# A Minibinder on the RNA-Binding Protein Hfq, Mutation by Mutation

The target is Hfq, a bacterial RNA-binding protein.

Target sequence: MGKAINLQDMFLNQVRKEGIGVTIYLMNSVQLRGLVRGFDAFTVLLDTPGKPTQLVYKHAVASIVPSRPIGGGRGHDEHPEEHQTEE

Starting binder: SPLVFTFPKSMVPYLIKFMRFVRRTGKLSEEEVIRILARGERMSPREFREYIRRIIREAGGEEEEEEES

Folding the sequences together gives this model.
């Protein structure tokens, strides 16, 4: 019941501590990218280089996705069917 | 209602303090938090800092009741 809420807070805290950027997808299809500096029950503080700080209302959020690549991909650009010589 | 509020980076420490207050005390309703942020977005950093301080003091002013005895 509260596990989903706790998992999101754990995710937010982890990306904040590790400095992993996120993409926040809003319900109106707007995307925001930045670093999580803090959060509370209602909002997330997002810090974007070269821009003023944004505080995002959680009710407007459709999803939050880590923006850091997998560091060379765990199979993303390694999909072997084409340019990988796995023969 | 606004979906995103924008503040100068100089406000980050004060916003973090406010967010901690909201999270730790639960004394402000969701509507109050949103209204405060919307109003603060239109203030200078100095004005908003003082506004936040006043809100925290007034909401936490319940501490004065501990001294009434």

Structures and outcomes alike are computed, not measured: each change in binding is a structure prediction model's judgement of the variant's interface.

## 1. I16->L

Under I16->L, affinity for the target is predicted to go up. The residue sits on the binder's first helix, where I16 lies against the target's L45. L16 keeps that contact and also reaches the target's R37. Leucine and isoleucine are equally greasy and equal in size but differently branched, so the gain probably comes from shape: leucine seems to fit this spot better. L16 is carried forward into the best design so far.

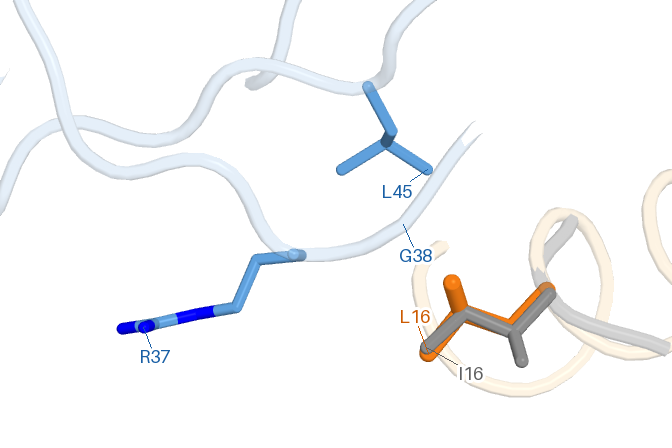
I16->L on the binder's first helix, with the old side chain in gray, the new one in orange and the target's R37, G38 and L45 in blue. Only one of the repeated predictions is pictured each time, with dashes for its possible hydrogen bonds; only those that persist from model to model count as bonds in the text.

## 2. L15->M

Scoring L15->M suggests poorer binding to the target. L15 is the neighbor of L16 on the first helix, and it nestles against the target's L45 and L55. M15 makes only marginal contact with either. Both side chains are nonpolar, so greasiness alone is not the issue; methionine's longer, more flexible chain probably fills this place less well than compact leucine. The best design so far keeps L15.

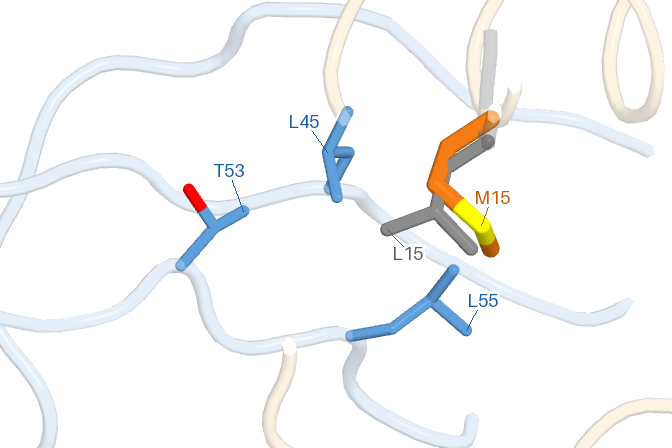
L15->M on the first helix, with the target's L45, T53 and L55.

## 3. M19->S

The model says M19->S weakens the interface with the target. M19, further along the first helix, is a broad contact point: it touches the target's F39, D40, V44, L45 and L55. S19 keeps only D40. Serine is short and polar, so it likely offers little to the nonpolar residues that methionine covers. M19 stays in the best design so far.

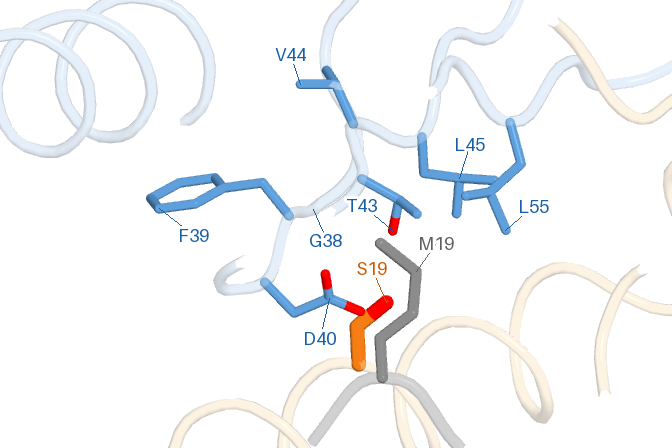
M19->S on the first helix, with the target's G38, F39, D40, T43, V44, L45 and L55.

## 4. R23->M

A fair reading of R23->M is that it probably makes no real difference to predicted affinity. R23 is near the end of the first helix, resting against the target's D40. M23 still touches D40 and adds contact with F39. Arginine is positively charged and D40 negatively charged, yet losing that pairing costs nothing visible here, which hints that the charge is not essential. The best design so far is unchanged and keeps R23.

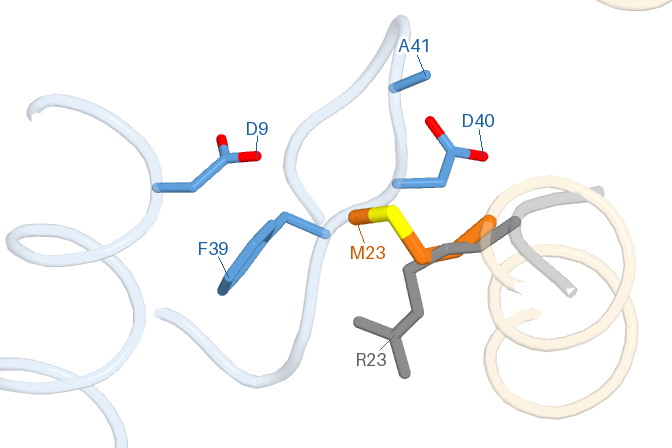
R23->M near the end of the first helix, with the target's D9, F39, D40 and A41.

## 5. M19->L

For M19->L, the model expects binding to hold. This returns to the broad contact point on the first helix. L19 keeps the target's F39, D40, L45 and L55, gives up V44 and picks up G38. One sizeable nonpolar side chain replaces another, and most of the contact surface survives, which probably explains the even result. With nothing gained, the best design so far retains M19.

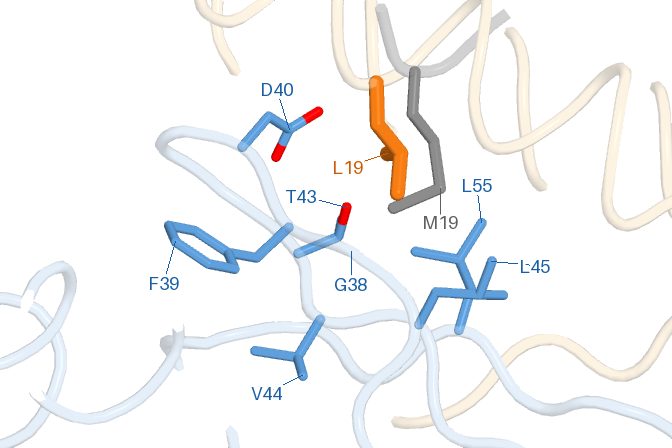
M19->L on the first helix, with the target's G38, F39, D40, T43, V44, L45 and L55.

## 6. F5->L

Under F5->L, affinity for the target is predicted to go up. Residue 5 lies in the binder's strand, where its backbone hydrogen-bonds with the backbone of the target's L55. That bond is kept. The side chain shifts its contact from L55 to Y57.

Changes appear elsewhere too. The binder's L3 gains contact with the target's N28, and M19 gains G38 and T43. Against that, L15 loses L55, and E30 loses both its hydrogen bond and its packing with Y57. Leucine is smaller than phenylalanine, and the smaller side chain may let the surroundings settle better, but with contacts both won and lost, the cause is not clear. L5 joins L16 in the best design so far.

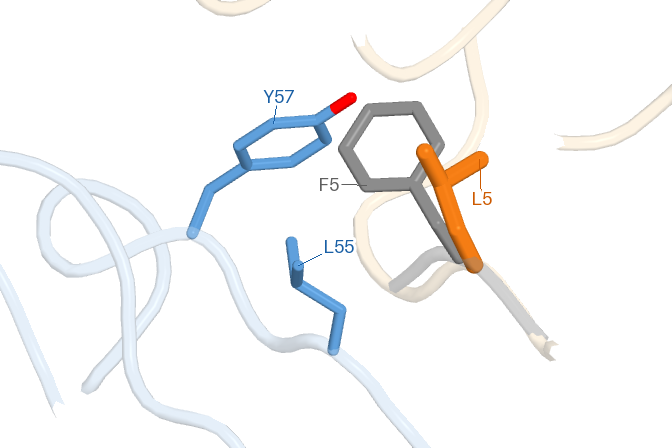
F5->L in the binder's strand, with the target's L55 and Y57.

## 7. L37->Q

Scoring L37->Q suggests poorer binding to the target. L37 sits on the binder's second helix, against the target's L55. Q37 still touches L55, and the binder's L5 gains contact with it, while M19 loses G38. The spot is therefore still occupied, but by a polar side chain facing a greasy one, and that mismatch is the likely cost. L37 remains in the best design so far.

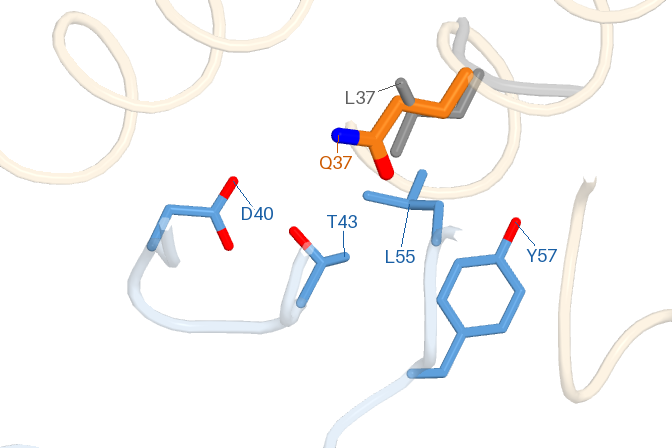
L37->Q on the second helix, with the target's D40, T43, L55 and Y57.

## 8. F7->N

The model says F7->N weakens the interface with the target, and by a large margin. F7 is in the binder's strand. Its backbone hydrogen-bonds with the backbone of the target's T53, and its aromatic ring lies on L55. For N7 the model finds no placement it trusts, so there are no new contacts to compare. Asparagine is small and polar, and probably cannot replace a large nonpolar ring against leucine. The best design so far keeps F7.

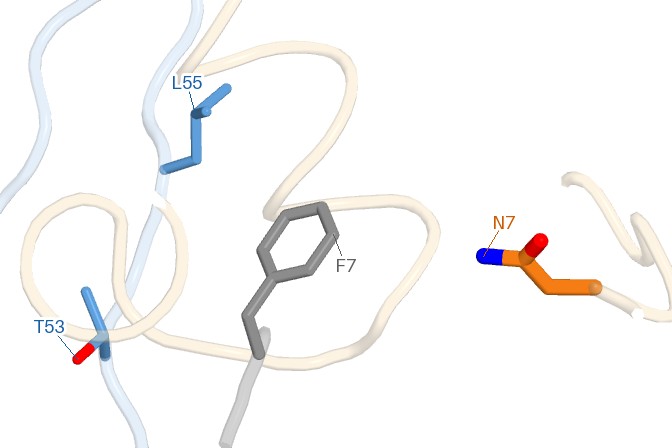
F7->N in the strand, with the variant laid onto the earlier design's pose beside the target's T53 and L55.

## 9. S29->T

The likeliest reading of S29->T is no real difference in predicted affinity. S29 is in the loop leading into the second helix, at the fringe of the interface, only just within reach of the target's F42. T29 stands in the same marginal relation to it. Threonine is serine with one extra methyl group, and at a position with so little contact, such a small change has little to act on. S29 stays in the best design so far.

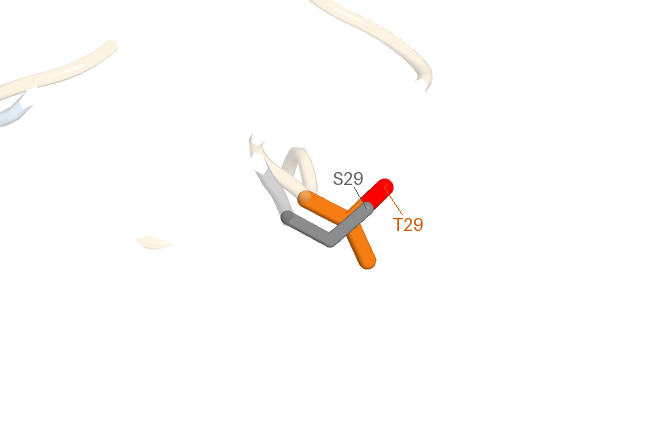
S29->T in the loop before the second helix, where no target residue is close enough to be drawn.

## 10. M19->H

For M19->H, the model expects binding to fall. In the best design so far, M19 touches the target's G38, F39, D40, T43, V44 and L45. H19 holds on to F39, D40 and L45, and its side chain adds hydrogen bonds to T43 and to the backbone of F39. Even so, the prediction is worse. Histidine is more polar than methionine, and its new hydrogen bonds apparently do not make up for what the greasier side chain provides. M19 is kept.

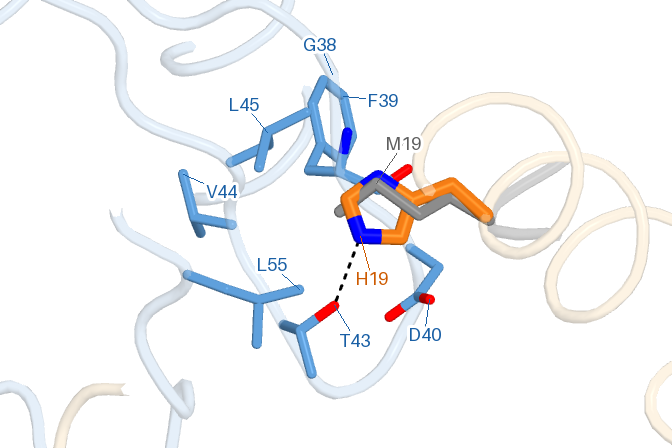
M19->H on the first helix, with the target's G38, F39, D40, T43, V44, L45 and L55.

## 11. E30->L

Under E30->L, affinity for the target is predicted to hold steady. E30 opens the second helix, lying against the target's F42 and hydrogen-bonding to H59. L30 gives up the hydrogen bond but packs against both residues. Elsewhere, M19 loses G38 and T43. A nonpolar side chain next to two rings is a reasonable exchange for a hydrogen bond, which may be why the result is level. The best design so far still carries E30.

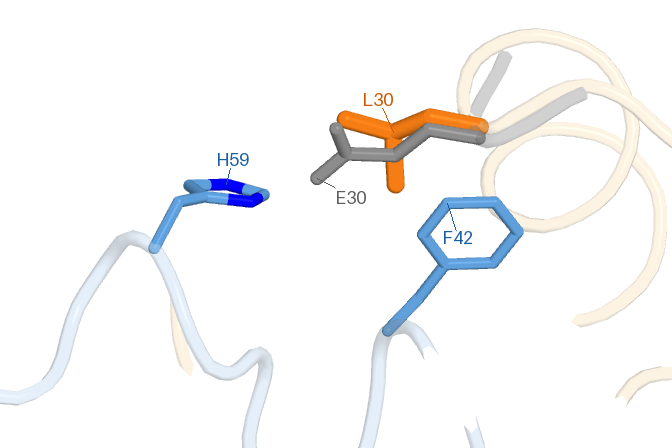
E30->L at the start of the second helix, with the target's F42 and H59.

## 12. I34->H

Scoring I34->H suggests unchanged binding to the target. I34 is one turn further along the second helix and rests on the target's Y57. H34 keeps Y57 and also reaches H59. Histidine is more polar than isoleucine, but its flat aromatic ring can still sit against other rings, which probably offsets the loss of greasiness. I34 stays in the best design so far.

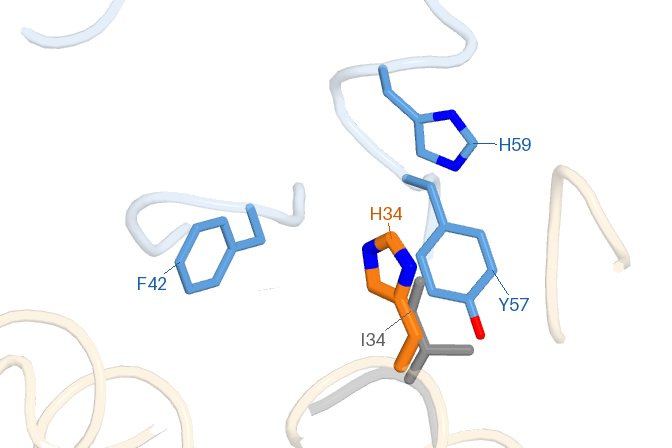
I34->H on the second helix, with the target's F42, Y57 and H59.

## 13. V12->T

The model says V12->T leaves the interface with the target intact. V12, on the first helix, packs against the target's T53. T12 makes a hydrogen bond to T53 instead. Valine and threonine are nearly the same size, and T53 has both a methyl and a hydroxyl group, so it can plausibly accommodate either partner. The best design so far goes on with V12.

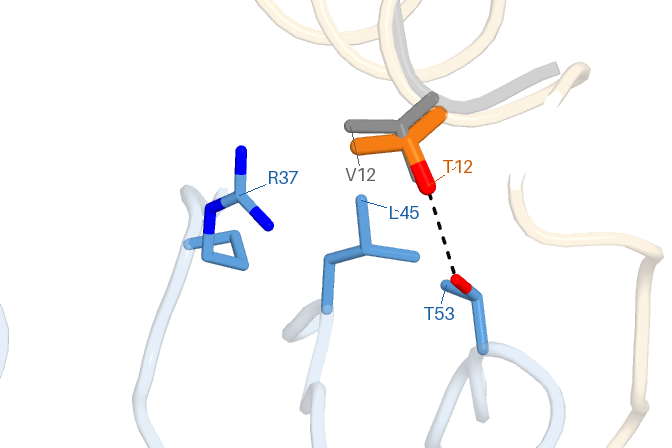
V12->T on the first helix, with the target's R37, L45 and T53.

## 14. R23->Q

R23->Q most likely makes no real difference to predicted affinity. R23 now hydrogen-bonds through its side chain to the backbone of the target's F39 while lying against D40. Q23 keeps D40 and bonds to the backbone of A41 instead; M19 also loses G38. One polar contact stands in for another, and as with M23, removing the positive charge does no visible harm. R23 is retained.

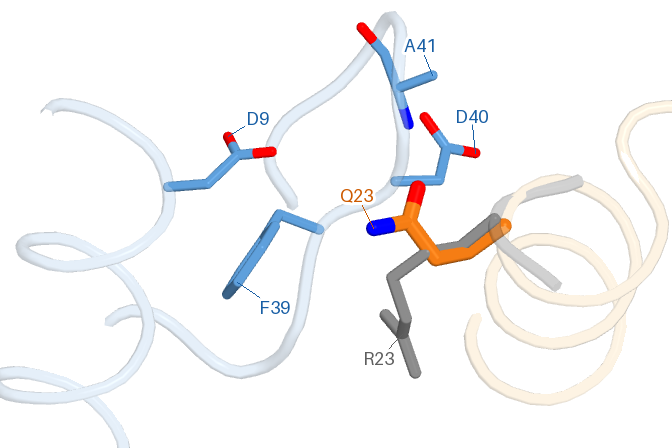
R23->Q near the end of the first helix, with the target's D9, F39, D40 and A41.

## 15. V22->A

For V22->A, the model expects binding to fall. V22 sits on the first helix, against the target's D40 and F42. A22 loses F42 and only grazes D40, although the binder's L5 gains contact with L55. Alanine is nonpolar like valine but smaller, so the loss probably reflects missing bulk beside F42. V22 remains in the best design so far.

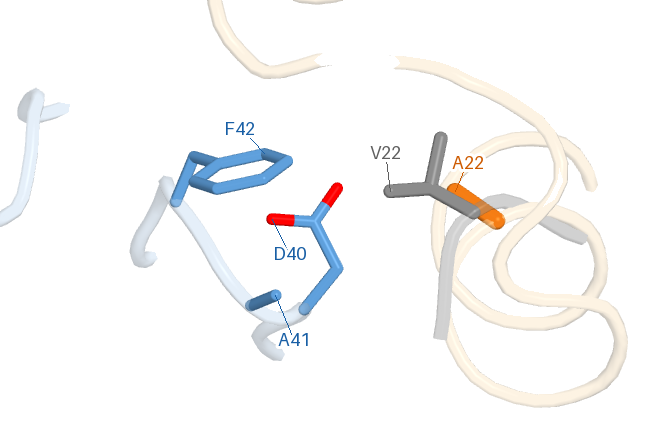
V22->A on the first helix, with the target's D40, A41 and F42.

## 16. M19->T

Under M19->T, affinity for the target is predicted to hold steady. This is hard to square with the contacts: M19 touches G38, F39, D40, T43, V44 and L45 on the target, while T19 keeps only D40, much as S19 did in a losing round. Threonine has a methyl group that serine lacks, which may help, but the contacts do not explain the result. The best design so far keeps M19.

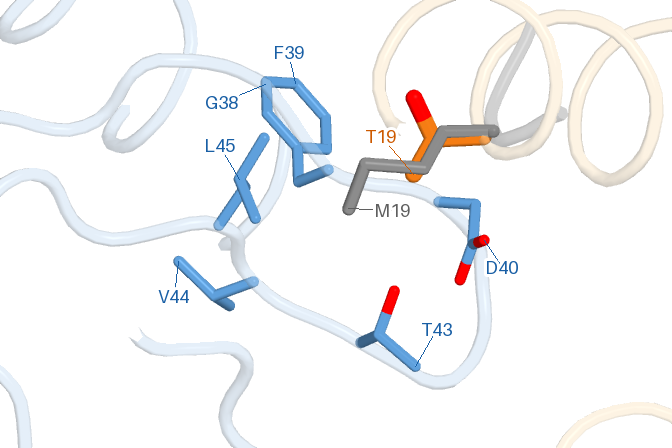
M19->T on the first helix, with the target's G38, F39, D40, T43, V44 and L45.

## 17. E30->M

Scoring E30->M suggests unchanged binding to the target. E30 packs on the target's F42 and hydrogen-bonds to H59. M30 keeps F42 and loses the bond. Like L30 before it, M30 suggests that neither the negative charge nor the hydrogen bond is essential here, provided a side chain of some length still covers F42. E30 stays in place.

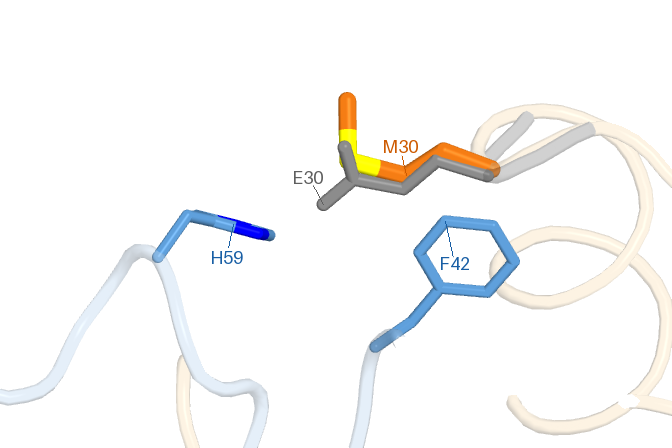
E30->M at the start of the second helix, with the target's F42 and H59.

## 18. L5->Y

The model says L5->Y weakens the interface with the target. The direct contacts look the same: the backbone hydrogen bond with L55 persists, and Y5 still packs on Y57. The one listed change is at M19, which loses G38. The contacts therefore explain little. Since leucine also did better than phenylalanine here, a large aromatic ring may simply suit this position less. L5 is kept.

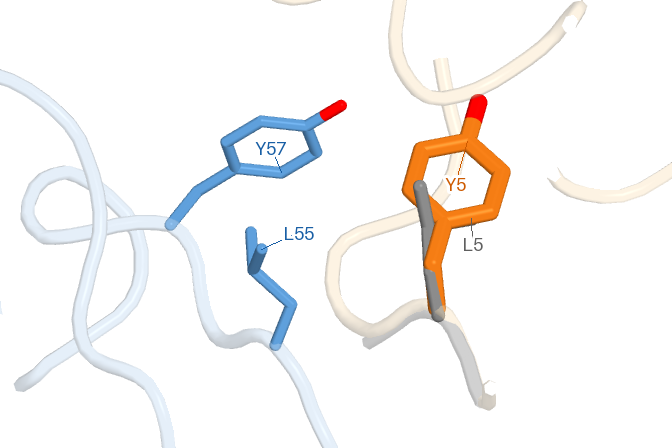
L5->Y in the strand, with the target's L55 and Y57.

## 19. V22->E

V22->E is probably a loss in affinity, and the predicted drop is large. V22 packs against the target's D40 and F42. With E22, the model no longer arrives at a placement it trusts, so no new contacts can be read. Glutamate is negatively charged, as is D40, and it would also face the nonpolar ring of F42; both probably count against it. V22 stays.

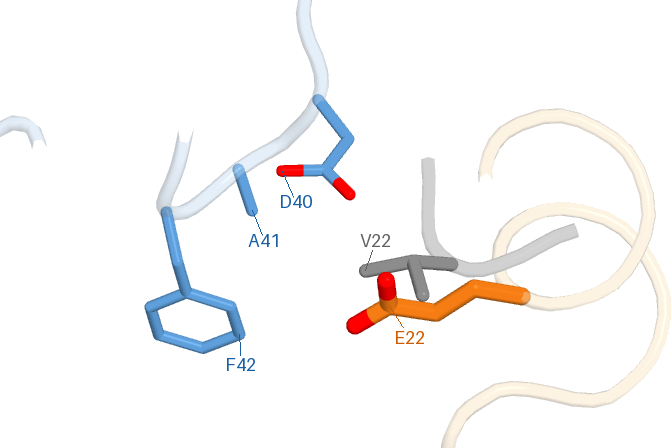
V22->E on the first helix, with the target's D40, A41 and F42.

## The Final Design

The overall best is the starting binder with I16->L and F5->L. Its binding is predicted to be far better than the start's.

Final binder: SPLVLTFPKSMVPYLLKFMRFVRRTGKLSEEEVIRILARGERMSPREFREYIRRIIREAGGEEEEEEES

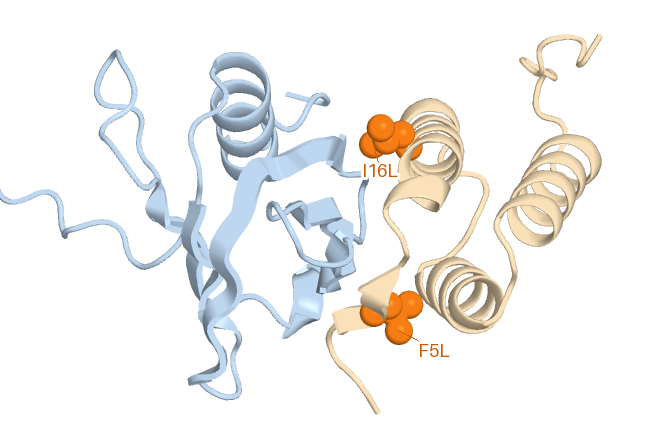
The whole final complex, with Hfq in pale blue, the binder in pale orange and the side chains changed by I16->L and F5->L as orange spheres.

## What Hfq Wants from a Binder

The predictions favor a binder that meets this face of Hfq with a strand and a well-fitted nonpolar surface. In the strand, F7 should stay large and nonpolar against L55; asparagine there is predicted to be ruinous. Position 5 favors leucine over phenylalanine or tyrosine, though the contacts do not show why.

On the first helix, leucine is favored at 15 and 16, near L45, where even closely related side chains score worse. Position 22 needs valine's bulk beside F42: alanine is too small, and a negative charge near D40 is the thing to avoid. Position 19 is less clear. Methionine and leucine do equally well and serine and histidine do worse, yet threonine holds for reasons the contacts leave open.

On the second helix, L37 should stay nonpolar against L55. Other positions are more forgiving: 12 accepts valine or threonine, 23 does without its charge, 30 takes glutamate, leucine or methionine, and 34 takes isoleucine or histidine. S29 tolerates threonine at the fringe.

K9 deserves a last word. It forms a salt bridge with the target's D47 and hydrogen bonds to the backbone of T48 and K51. It was never varied, so its importance is a reasonable expectation, not a tested one.